Target, methyltransferase type 12 from bacteria: MKQTPAHDIVNAELLSLVPLAARRIVEVGCMQGALARVVRQRSPSTDYVGIDIDPDYAQVAAAHCTEAFSCDIEKIEPARWDGLFPSDCWIFGDCLEHLRDPWLLLRRIRTAIDADGTLLVCVPNAQHWSVQWRLASGNFRYEDSGLLDRTHIRWFTRITLLEMFQNAGWRIEQGLTRNLAPVPQQEGILQAIRGFAVAGGFDPEQAAADALPFQYVFKLRPA

Starting minibinder, 64 residues: MIKKIEFDDKYYKEAYYWREGDDLYIKLYYLNPEGELLNSTVRFSDEDDFDAFLNYLLQFEKKR

Predicted starting complex, target first:
Amino acid sequence: MKQTPAHDIVNAELLSLVPLAARRIVEVGCMQGALARVVRQRSPSTDYVGIDIDPDYAQVAAAHCTEAFSCDIEKIEPARWDGLFPSDCWIFGDCLEHLRDPWLLLRRIRTAIDADGTLLVCVPNAQHWSVQWRLASGNFRYEDSGLLDRTHIRWFTRITLLEMFQNAGWRIEQGLTRNLAPVPQQEGILQAIRGFAVAGGFDPEQAAADALPFQYVFKLRPA
Amino acid sequence: MIKKIEFDDKYYKEAYYWREGDDLYIKLYYLNPEGELLNSTVRFSDEDDFDAFLNYLLQFEKKR
């Protein structure tokens, strides 16, 4: 299976939301461990488990985690799953959209995480204006990375993310957006989106606002 | 007062940080792996969290 290419960029929004007092962190989709490295520099006593489906990424990540291993988290063996607990922080950076059943996984974590636990997620916005533009033009080509990454099998918007979290027993404590710097085409496309919303009978300003985030980042707590 | 950091890095380009009341903010501009320029504003209510992140970013600051 061809994976999204690795990078060593630290997701600033996820880093900012990681609790300093976390005792044991589990990061799913850890890639080569860039986030783990920085978190452990800050908090050397924190246990950090890195999990990635790519065995080469997990091997590199092991230098930055207290433990790193390769598995498909949705097919993890029961004993290995049980060994991920107790834990008080779970992180999915650009990961949930690659899962077959993120709804079930979030419920499983909810039932097992510490009562004071934190769930951090970063997820692409399927409603971003560039995706709408590509769909409208028929240029909906699958790529090796980005919003149209061929390995994405679930597509989320603000509304469907909120539904997933609520149904899995999570409440939002903090939400952030990651945005593209404005490009010349953006305003014209946003006006077209407003026009589409008017024609479709829904709120044009909400439609434009929901088309701006490139990705959402959420800090979640047990409900 | 808003302060600026310029980076000498493949990905991080610049950041701005400031205080508003009890909160500390960083606005960060950076390239994603696809080469697209992203930005976000991160709010910190804990000064230790802010210091940890700022110190991380300063590793990439332009040098004389």
């Amino acid at each position: 299976m061809k994976q999204t290419p690795a990078h060593d960029i630290v997701n600033a929004e996820l880093l900012s939301l990681v609790p300093l007092a976390a005792r044991r962190i589990v990061e799913v989709g850890c890639m080569q461990g860039a986030l783990a490295r920085v978190v452990r520099q800050r908090s050397p006593s924190t246990d950090y488990v890195g999990i990635d489906i790519d065995p080469d990424y997990a091997q590199v990540a092991a230098a930055h985690c207290t433990e790193a291993f390769s598995c498909d988290i949705e097919k993890i063996e029961p004993a290995r799953w049980d060994g991920l607990f107790p834990s008080d922080c779970w992180i999915f950076g650009d990961c949930l959209e690659h899962l077959r059943d993120p709804w079930l996984l979030l419920r499983r974590i909810r039932t097992a995480i510490d009562a004071d636990g934190t769930l951090l997620v970063c997820v692409p916005n399927a409603q971003h204006w560039s995706v709408q533009w590509r769909l409208a033009s028929g240029n909906f080509r699958y790529e090796d990375s980005g919003l149209l990454d061929r390995t994405h099998i679930r597509w989320f918007t603000r509304i469907t993310l909120l539904e997933m979290f609520q149904n899995a027993g999570w409440r939002i404590e903090q939400g952030l957006t990651r945005n593209l710097a404005p490009v010349p085409q953006q305003e014209g496309i946003l006006q077209a989106i407003r026009g589409f919303a008017v024609a479709g009978g829904f709120d044009p300003e909400q439609a434009a606002a929901d088309a701006l985030p490139f990705q959402y980042v959420f800090k979640l707590r047990p409900a | 007062m808003i302060k600026k950091i310029e980076f000498d890095d493949k990905y991080y380009k610049e950041a701005y940080y400031w205080r508003e009341g009890d909160d500390l903010y960083i606005k960060l501009y950076y390239l994603n792996p696809e080469g697209e320029l992203l930005n976000s504003t991160v709010r910190f209510s804990d000064e230790d969290d802010f210091d940890a992140f700022l110190n991380y970013l300063l590793q990439f600051e332009k040098k004389r």

All structures were predicted, and the effects on binding were computed from them rather than measured.

## Variant 1: Glu34Asp

Glu34Asp, in a binder loop, greatly reduced predicted binding relative to the starting design, which remained the baseline. Glu34 had formed hydrogen bonds with target Ser145 and the backbone of Gly146, whereas the variant could not be placed reliably on the target. Aspartate keeps the charge but is one methylene shorter, so the loss probably reflected insufficient reach.

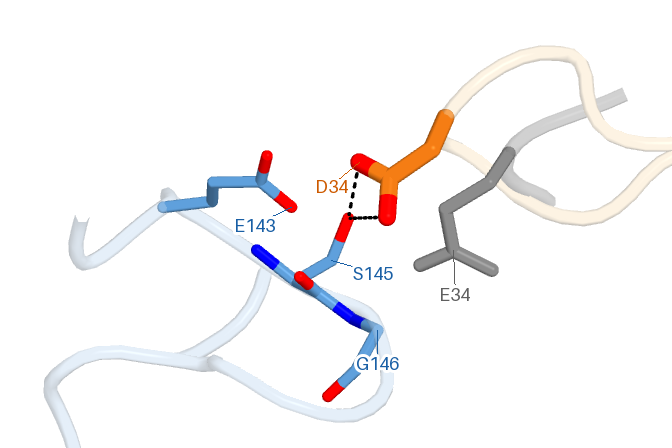
Glu34Asp near target Glu143, Ser145 and Gly146, with the old side chain in gray, the new one in orange and target residues in blue. Each close-up shows one of several predicted models, with close polar atoms joined by dashes; the text goes by what most predictions agree on, which may be fewer bonds.

## Variant 2: Asn39Asp

Asn39Asp, in the binder's fourth strand, left predicted binding essentially unchanged and was not kept. The main-chain hydrogen bond with target Asn179 persisted, but the side-chain bond to that residue's backbone disappeared, consistent with aspartate lacking an amide donor. Binder Ala52 also lost contact with target Arg42. Neither loss appeared costly.

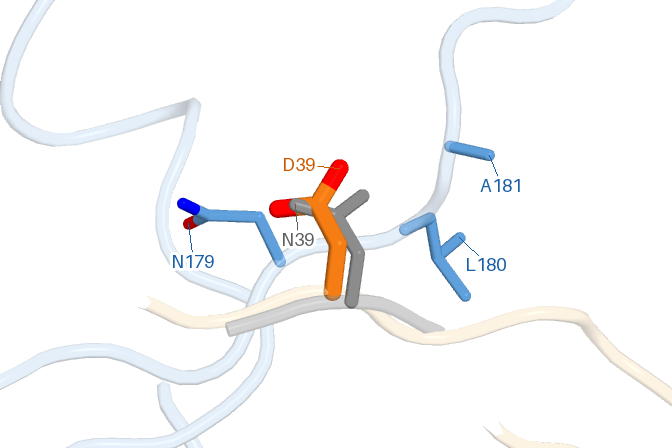
Asn39Asp beside target Asn179, Leu180 and Ala181.

## Variant 3: Leu31Met/Asp48Leu

Leu31Met/Asp48Leu underperformed the baseline in silico and was discarded. Leu31, in the binder's third strand, had only grazed target Ile9, and Asp48, in its helix, had been similarly marginal at target Leu20. The variant had no dependable binding mode, which such slight contacts did not explain.

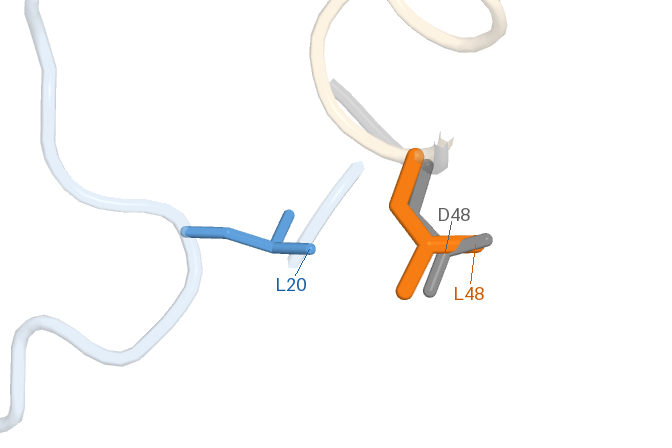
Asp48Leu and target Leu20.

## Variant 4: Asn39Glu

Asn39Glu improved predicted binding and became the baseline. Glu39 kept the main-chain pairing with target Asn179, gave up the side-chain hydrogen bond and lay against target Ala181, perhaps helped by its greater length.

The binder also shifted, bringing its Tyr11 against target His7 and its Tyr12 and Tyr30 against target Ile9, while its Ser40 stopped packing against target Glu13. The gain may have owed as much to these aromatic contacts as to the glutamate's own.

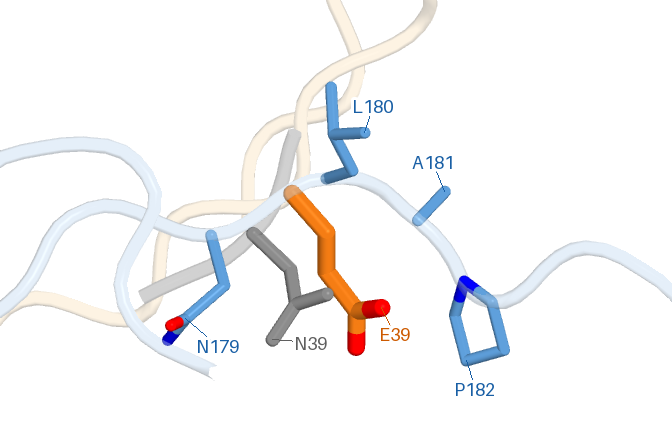
Asn39Glu with target Asn179, Leu180, Ala181 and Pro182.

## Variant 5: Ser40Asp

With Ser40Asp, the design was far less likely to bind, by the model, and the baseline stood. Ser40, in the fourth strand, had been hydrogen-bonded to target Glu13, and no reliable complex emerged after its replacement. A serine hydroxyl can donate a hydrogen bond to a carboxylate, whereas aspartate would be expected to repel it.

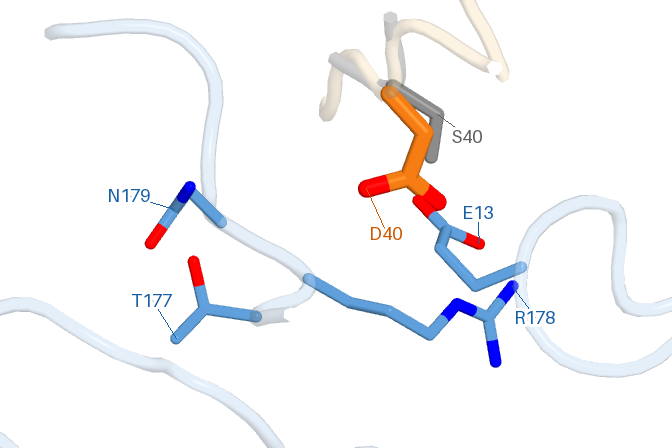
Ser40Asp superimposed on the earlier pose, with target Glu13, Thr177, Arg178 and Asn179.

## Variant 6: Glu14Lys/Glu39Asn/Arg43Lys

Glu14Lys/Glu39Asn/Arg43Lys outperformed the baseline in silico by a wide margin, and all three mutations were carried forward. Binder position 14, in the second strand, made no consistent target contact before or after. The restored Asn39 kept the main-chain bond to target Asn179 but lost the contact with Ala181. Arg43 had merely brushed target Ser16, while Lys43 bonded through its backbone to target Gln174.

The pose changed again. Binder Tyr30 gained packing and a hydrogen bond with target Glu13, binder Tyr12 left target Ile9 and Val10 for Ala12, and binder Tyr11 left target His7. The new polar contacts may have contributed, but no single mutation could be credited.

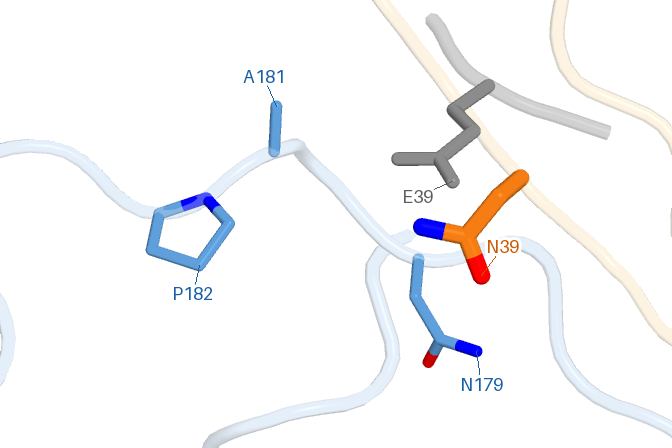
Glu39Asn with target Asn179, Ala181 and Pro182.

## Variant 7: Leu38Asp/Ser40Tyr

Predicted binding was sharply reduced by Leu38Asp/Ser40Tyr, and the pair was dropped. In the baseline's fourth strand, Leu38 had rested on target Leu180 and Phe214, and Ser40 had packed against and hydrogen-bonded to target Glu13. The variant's placement was uncertain. A charge on a hydrophobic patch, a bulky ring in a serine's space, or both could have been responsible.

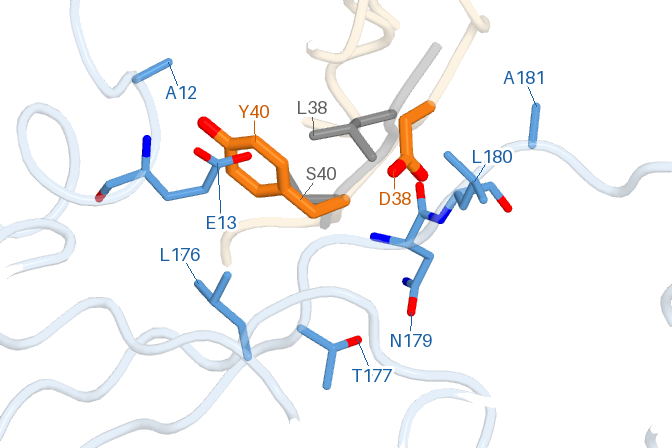
Leu38Asp/Ser40Tyr overlaid on the earlier pose, near target Ala12, Glu13, Leu176, Asn179 and Leu180.

## Variant 8: Glu36Tyr/Leu38Phe

Glu36Tyr/Leu38Phe performed on a par with the baseline in silico and was not adopted. Tyr36 lay against target Leu180, as the glutamate had. Phe38 retained target Leu180 and Phe214 and also reached Arg178 and Asn179. This stretch of the fourth strand thus accommodated aromatic rings, although the broader contact brought no evident benefit.

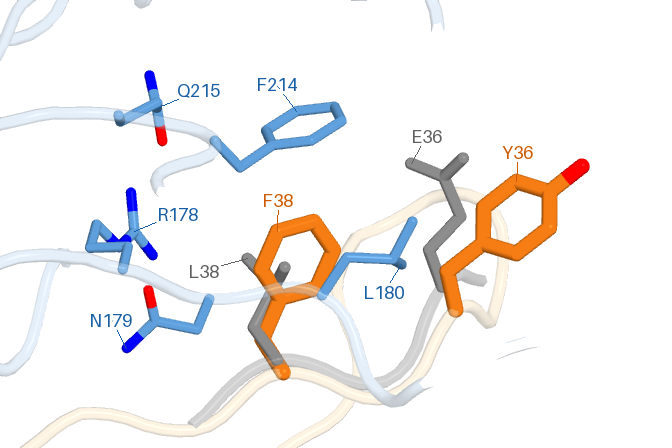
Glu36Tyr/Leu38Phe with target Arg178, Asn179, Leu180 and Phe214.

## Variant 9: Pro33Val/Asp49Ala

Pro33Val/Asp49Ala made the design much less likely to bind, by the model, and was rejected. Pro33, in a binder loop, had sat against target His7 and Ile9, while Asp49, in the helix, had scarcely reached target Leu20. The variant yielded no trustworthy arrangement. Losing proline's rigidity next to binder Glu34 was a plausible cause, but the two mutations were not separated.

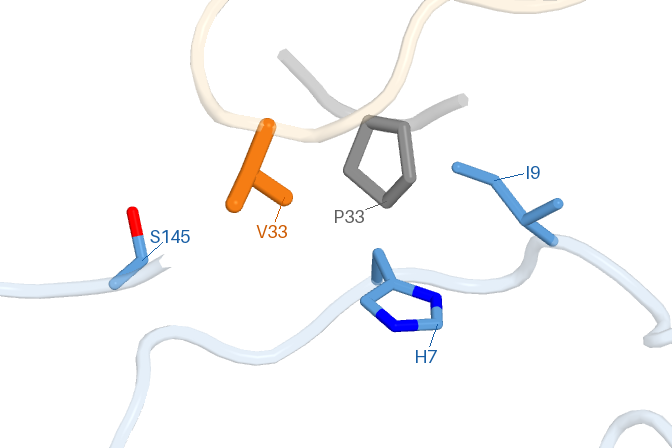
Pro33Val with target His7, Ile9 and Ser145.

## Variant 10: Val42Ile/Asp49Glu

Val42Ile/Asp49Glu outperformed the baseline in silico and replaced it. In the fourth strand, Ile42 kept valine's contacts with target Ser16 and Leu176 and added Glu13. In the helix, Glu49 settled against target Leu20, which aspartate had only skimmed. Each mutation added one carbon while preserving side-chain character, suggesting that small gaps were filled, though their individual contributions remained unknown.

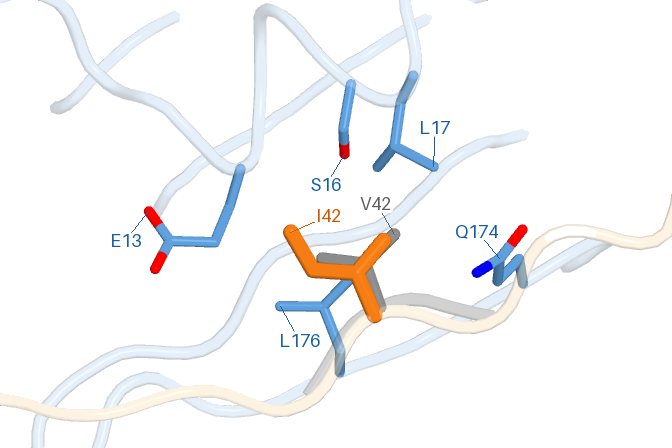
Val42Ile among target Glu13, Ser16, Leu17, Gln174 and Leu176.

## Variant 11: Lys3Glu/Glu6Tyr/Lys43Arg

Predicted binding was about the same with Lys3Glu/Glu6Tyr/Lys43Arg, so the baseline was retained. Binder positions 3 and 6, in the first strand, had no persistent target contact in either form. Arg43 kept the backbone hydrogen bond to target Gln174, indicating that this bond, first seen in variant 6, did not require lysine.

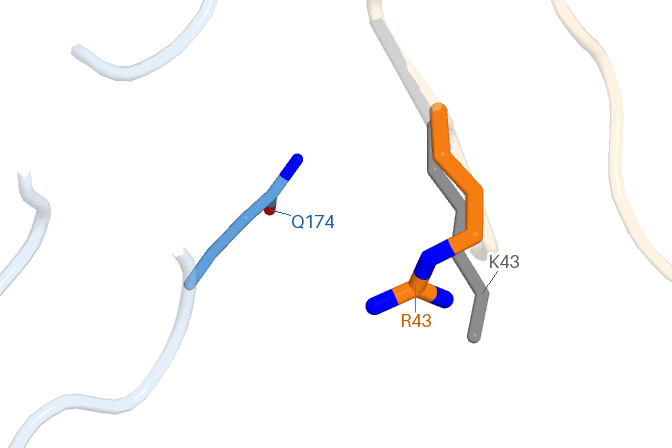
Lys43Arg and target Gln174.

## Variant 12: Tyr11Phe

Tyr11Phe left the design about as likely to bind, by the model, and was not carried forward. Both rings lay against target Ile9 from the same binder loop. The tyrosine hydroxyl therefore seemed dispensable, as would be expected opposite a nonpolar side chain.

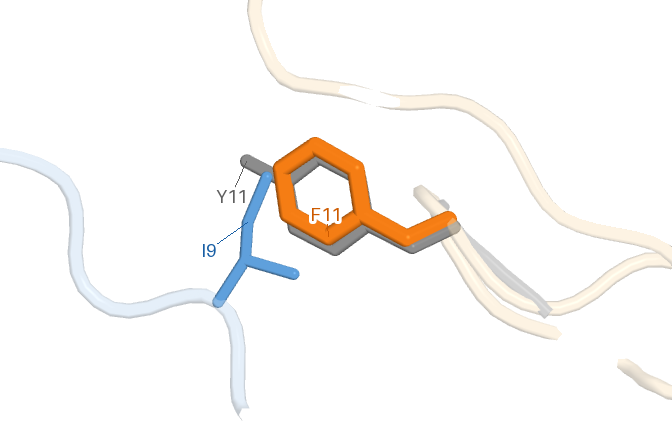
Tyr11Phe beside target Ile9.

## Variant 13: Tyr30Arg/Leu37Asn/Ile42Phe

Tyr30Arg/Leu37Asn/Ile42Phe reduced predicted binding and was set aside. Tyr30, in the third strand, had packed against and hydrogen-bonded to both Glu13 and Arg178 of the target. Arg30 formed a salt bridge with Glu13 but brought a positive charge close to Arg178. Asn37 preserved the main-chain bond to target Ala181 without leucine's packing, and Phe42 exchanged target Leu176 for Ala12.

Elsewhere, binder Leu38 moved from target Leu180 and Phe214 to Arg178, binder Tyr12 lost target Ala12, and binder Tyr56 gained target Val10. Charge repulsion and poorer hydrophobic packing were both possible causes.

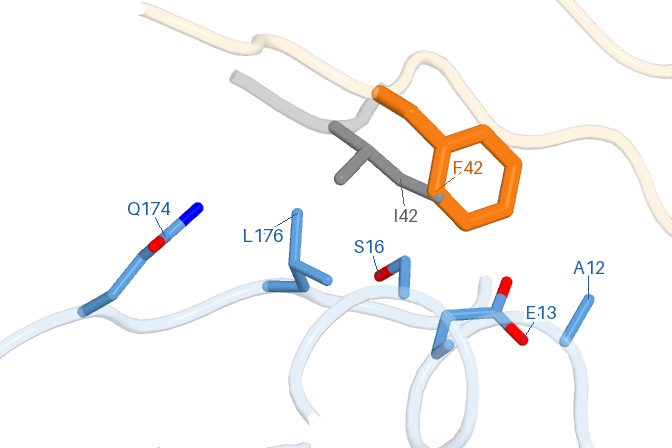
Ile42Phe among target Ala12, Glu13, Ser16, Gln174 and Leu176.

## Variant 14: Lys43Leu

Lys43Leu roughly matched the baseline in silico, and lysine was retained. The hydrogen bond to target Gln174 survived the change from a charged to a nonpolar residue, presumably because it came from the binder's main chain.

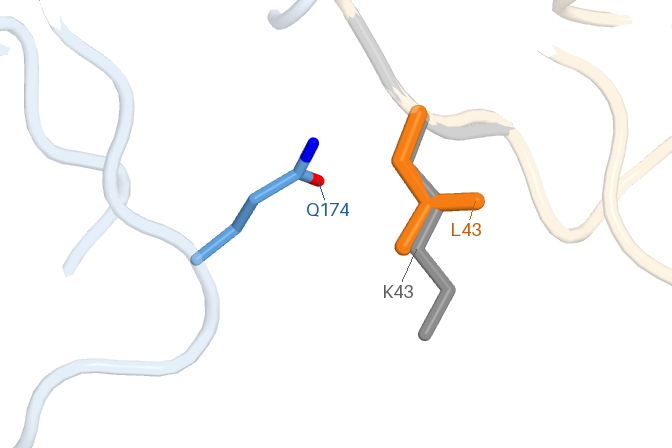
Lys43Leu next to target Gln174.

## Variant 15: Tyr25Arg/Ile42Leu/Lys43Arg

The Tyr25Arg/Ile42Leu/Lys43Arg variant was less likely to bind, by the model, and was not kept. Binder position 25, in the third strand, had no stable target contact with either residue, and Arg43 maintained the backbone bond to target Gln174. Leu42 still met target Glu13 and Ser16 but lost Leu176. Contacts of binder Tyr12 with target Ala12 and binder Leu38 with target Asn179 also disappeared.

Because Lys43Arg had been tolerated in variant 11, the altered branching at position 42 was the likelier cause, although an indirect effect of Tyr25Arg could not be excluded.

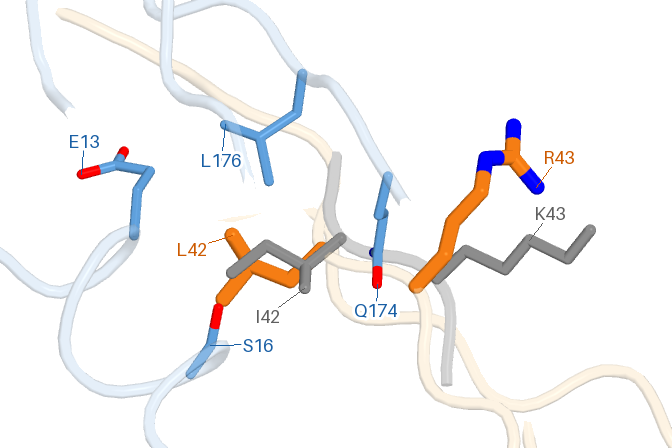
Ile42Leu/Lys43Arg with target Glu13, Ser16, Gln174 and Leu176.

## Variant 16: Leu37Lys/Leu38Glu

Leu37Lys/Leu38Glu severely underperformed in silico, leaving the baseline in place. Leu37 had packed against target Ala181 and paired with its backbone, while Leu38 had covered target Asn179, Leu180 and Phe214. With both leucines replaced, the model found no well-defined complex. As in variant 7, an acidic residue at position 38 accompanied a large loss, suggesting that this nonpolar surface disfavored it, though neither variant tested it alone.

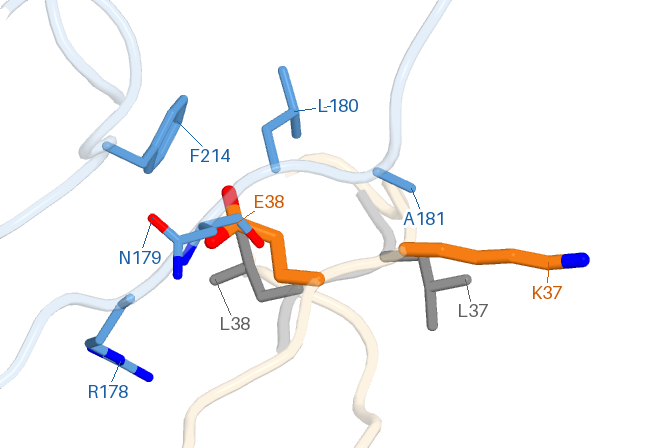
Leu37Lys/Leu38Glu superimposed on the earlier pose, with target Asn179, Leu180, Ala181 and Phe214.

## Variant 17: Tyr11His/Leu38Ala

Tyr11His/Leu38Ala left predicted binding largely unchanged and was not adopted. His11 preserved the contact with target Ile9. Ala38 kept target Phe214 but no longer reached Asn179 or Leu180, while binder Glu34 gained packing against target Gly146 and a hydrogen bond to its backbone. Either bulk at position 38 mattered little, or the loop contacts compensated for its removal.

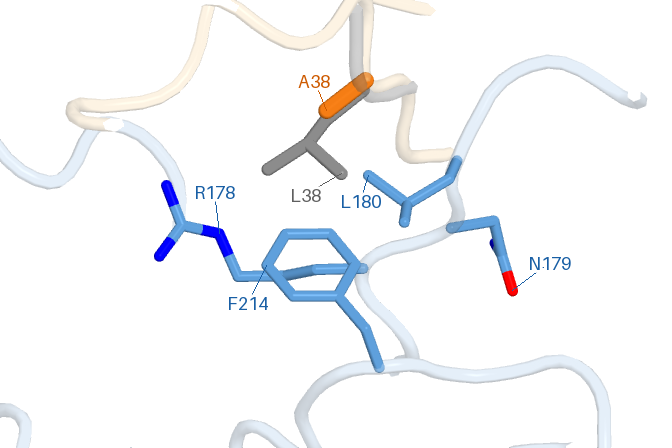
Leu38Ala with target Arg178, Asn179, Leu180 and Phe214.

## Variant 18: Lys43Tyr

With Lys43Tyr, the design was neither clearly more nor less likely to bind, by the model, and lysine stayed. Tyr43 made the same backbone hydrogen bond to target Gln174 as lysine, arginine and leucine had, further suggesting that the side chain contributed little in this pose.

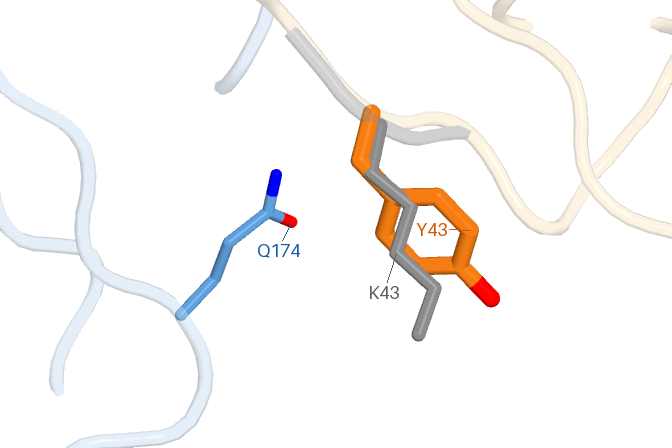
Lys43Tyr beside target Gln174.

## Final design

The best design overall was variant 10, whose predicted binding was greatly improved over the start and whose interface was modelled with confidence. It carried Glu14Lys/Val42Ile/Arg43Lys/Asp49Glu, position 39 having returned to asparagine.

Final sequence: MIKKIEFDDKYYKKAYYWREGDDLYIKLYYLNPEGELLNSTIKFSDEDEFDAFLNYLLQFEKKR

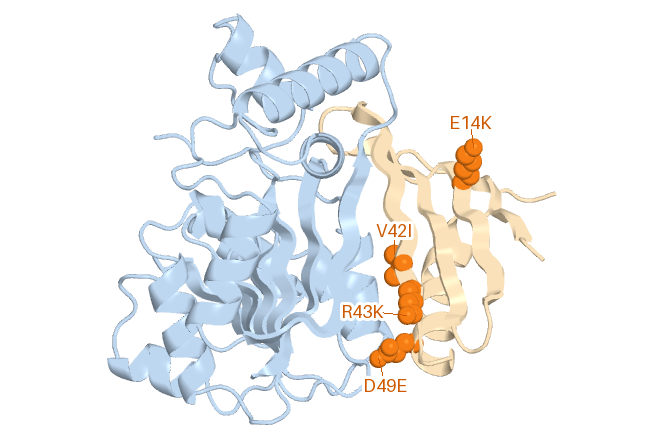
The final complex, with the target in pale blue, the binder in pale orange and side chains that differ from the start as orange spheres.

## What the predictions favored

The predictions favored a binder whose fourth strand engaged the target through main-chain hydrogen bonds, from positions 37, 39 and 43 to target Ala181, Asn179 and Gln174, respectively. Along that strand, they supported leucine at 37, a nonpolar residue at 38 facing target Leu180 and Phe214, and a small hydrogen-bond donor at 40 facing target Glu13. At 42, the beta-branched valine and isoleucine reached target Leu176, and the best design combined Ile42 with Glu49, which contacted target Leu20.

Beyond the strand, the favored arrangement had binder Tyr30 bridging the oppositely charged target Glu13 and Arg178, Pro33 against target His7 and Ile9, and Glu34 long enough to reach target Ser145. Any of the rings tried at binder position 11 sufficed against target Ile9, and position 43 accepted varied side chains. Binder Tyr12, Phe44, Phe53 and Tyr56 supplied aromatic packing across target Ala12, Leu15, Ser16 and Val38 but were never mutated.

The clearest changes to avoid, by the model, were shortening binder Glu34 and placing aspartate at 40. Variants with several mutations also argued, less directly, against acidic residues at 38, polar or charged residues at 37, a bulky ring at 40, arginine at 30, leucine or phenylalanine at 42, and replacement of Pro33.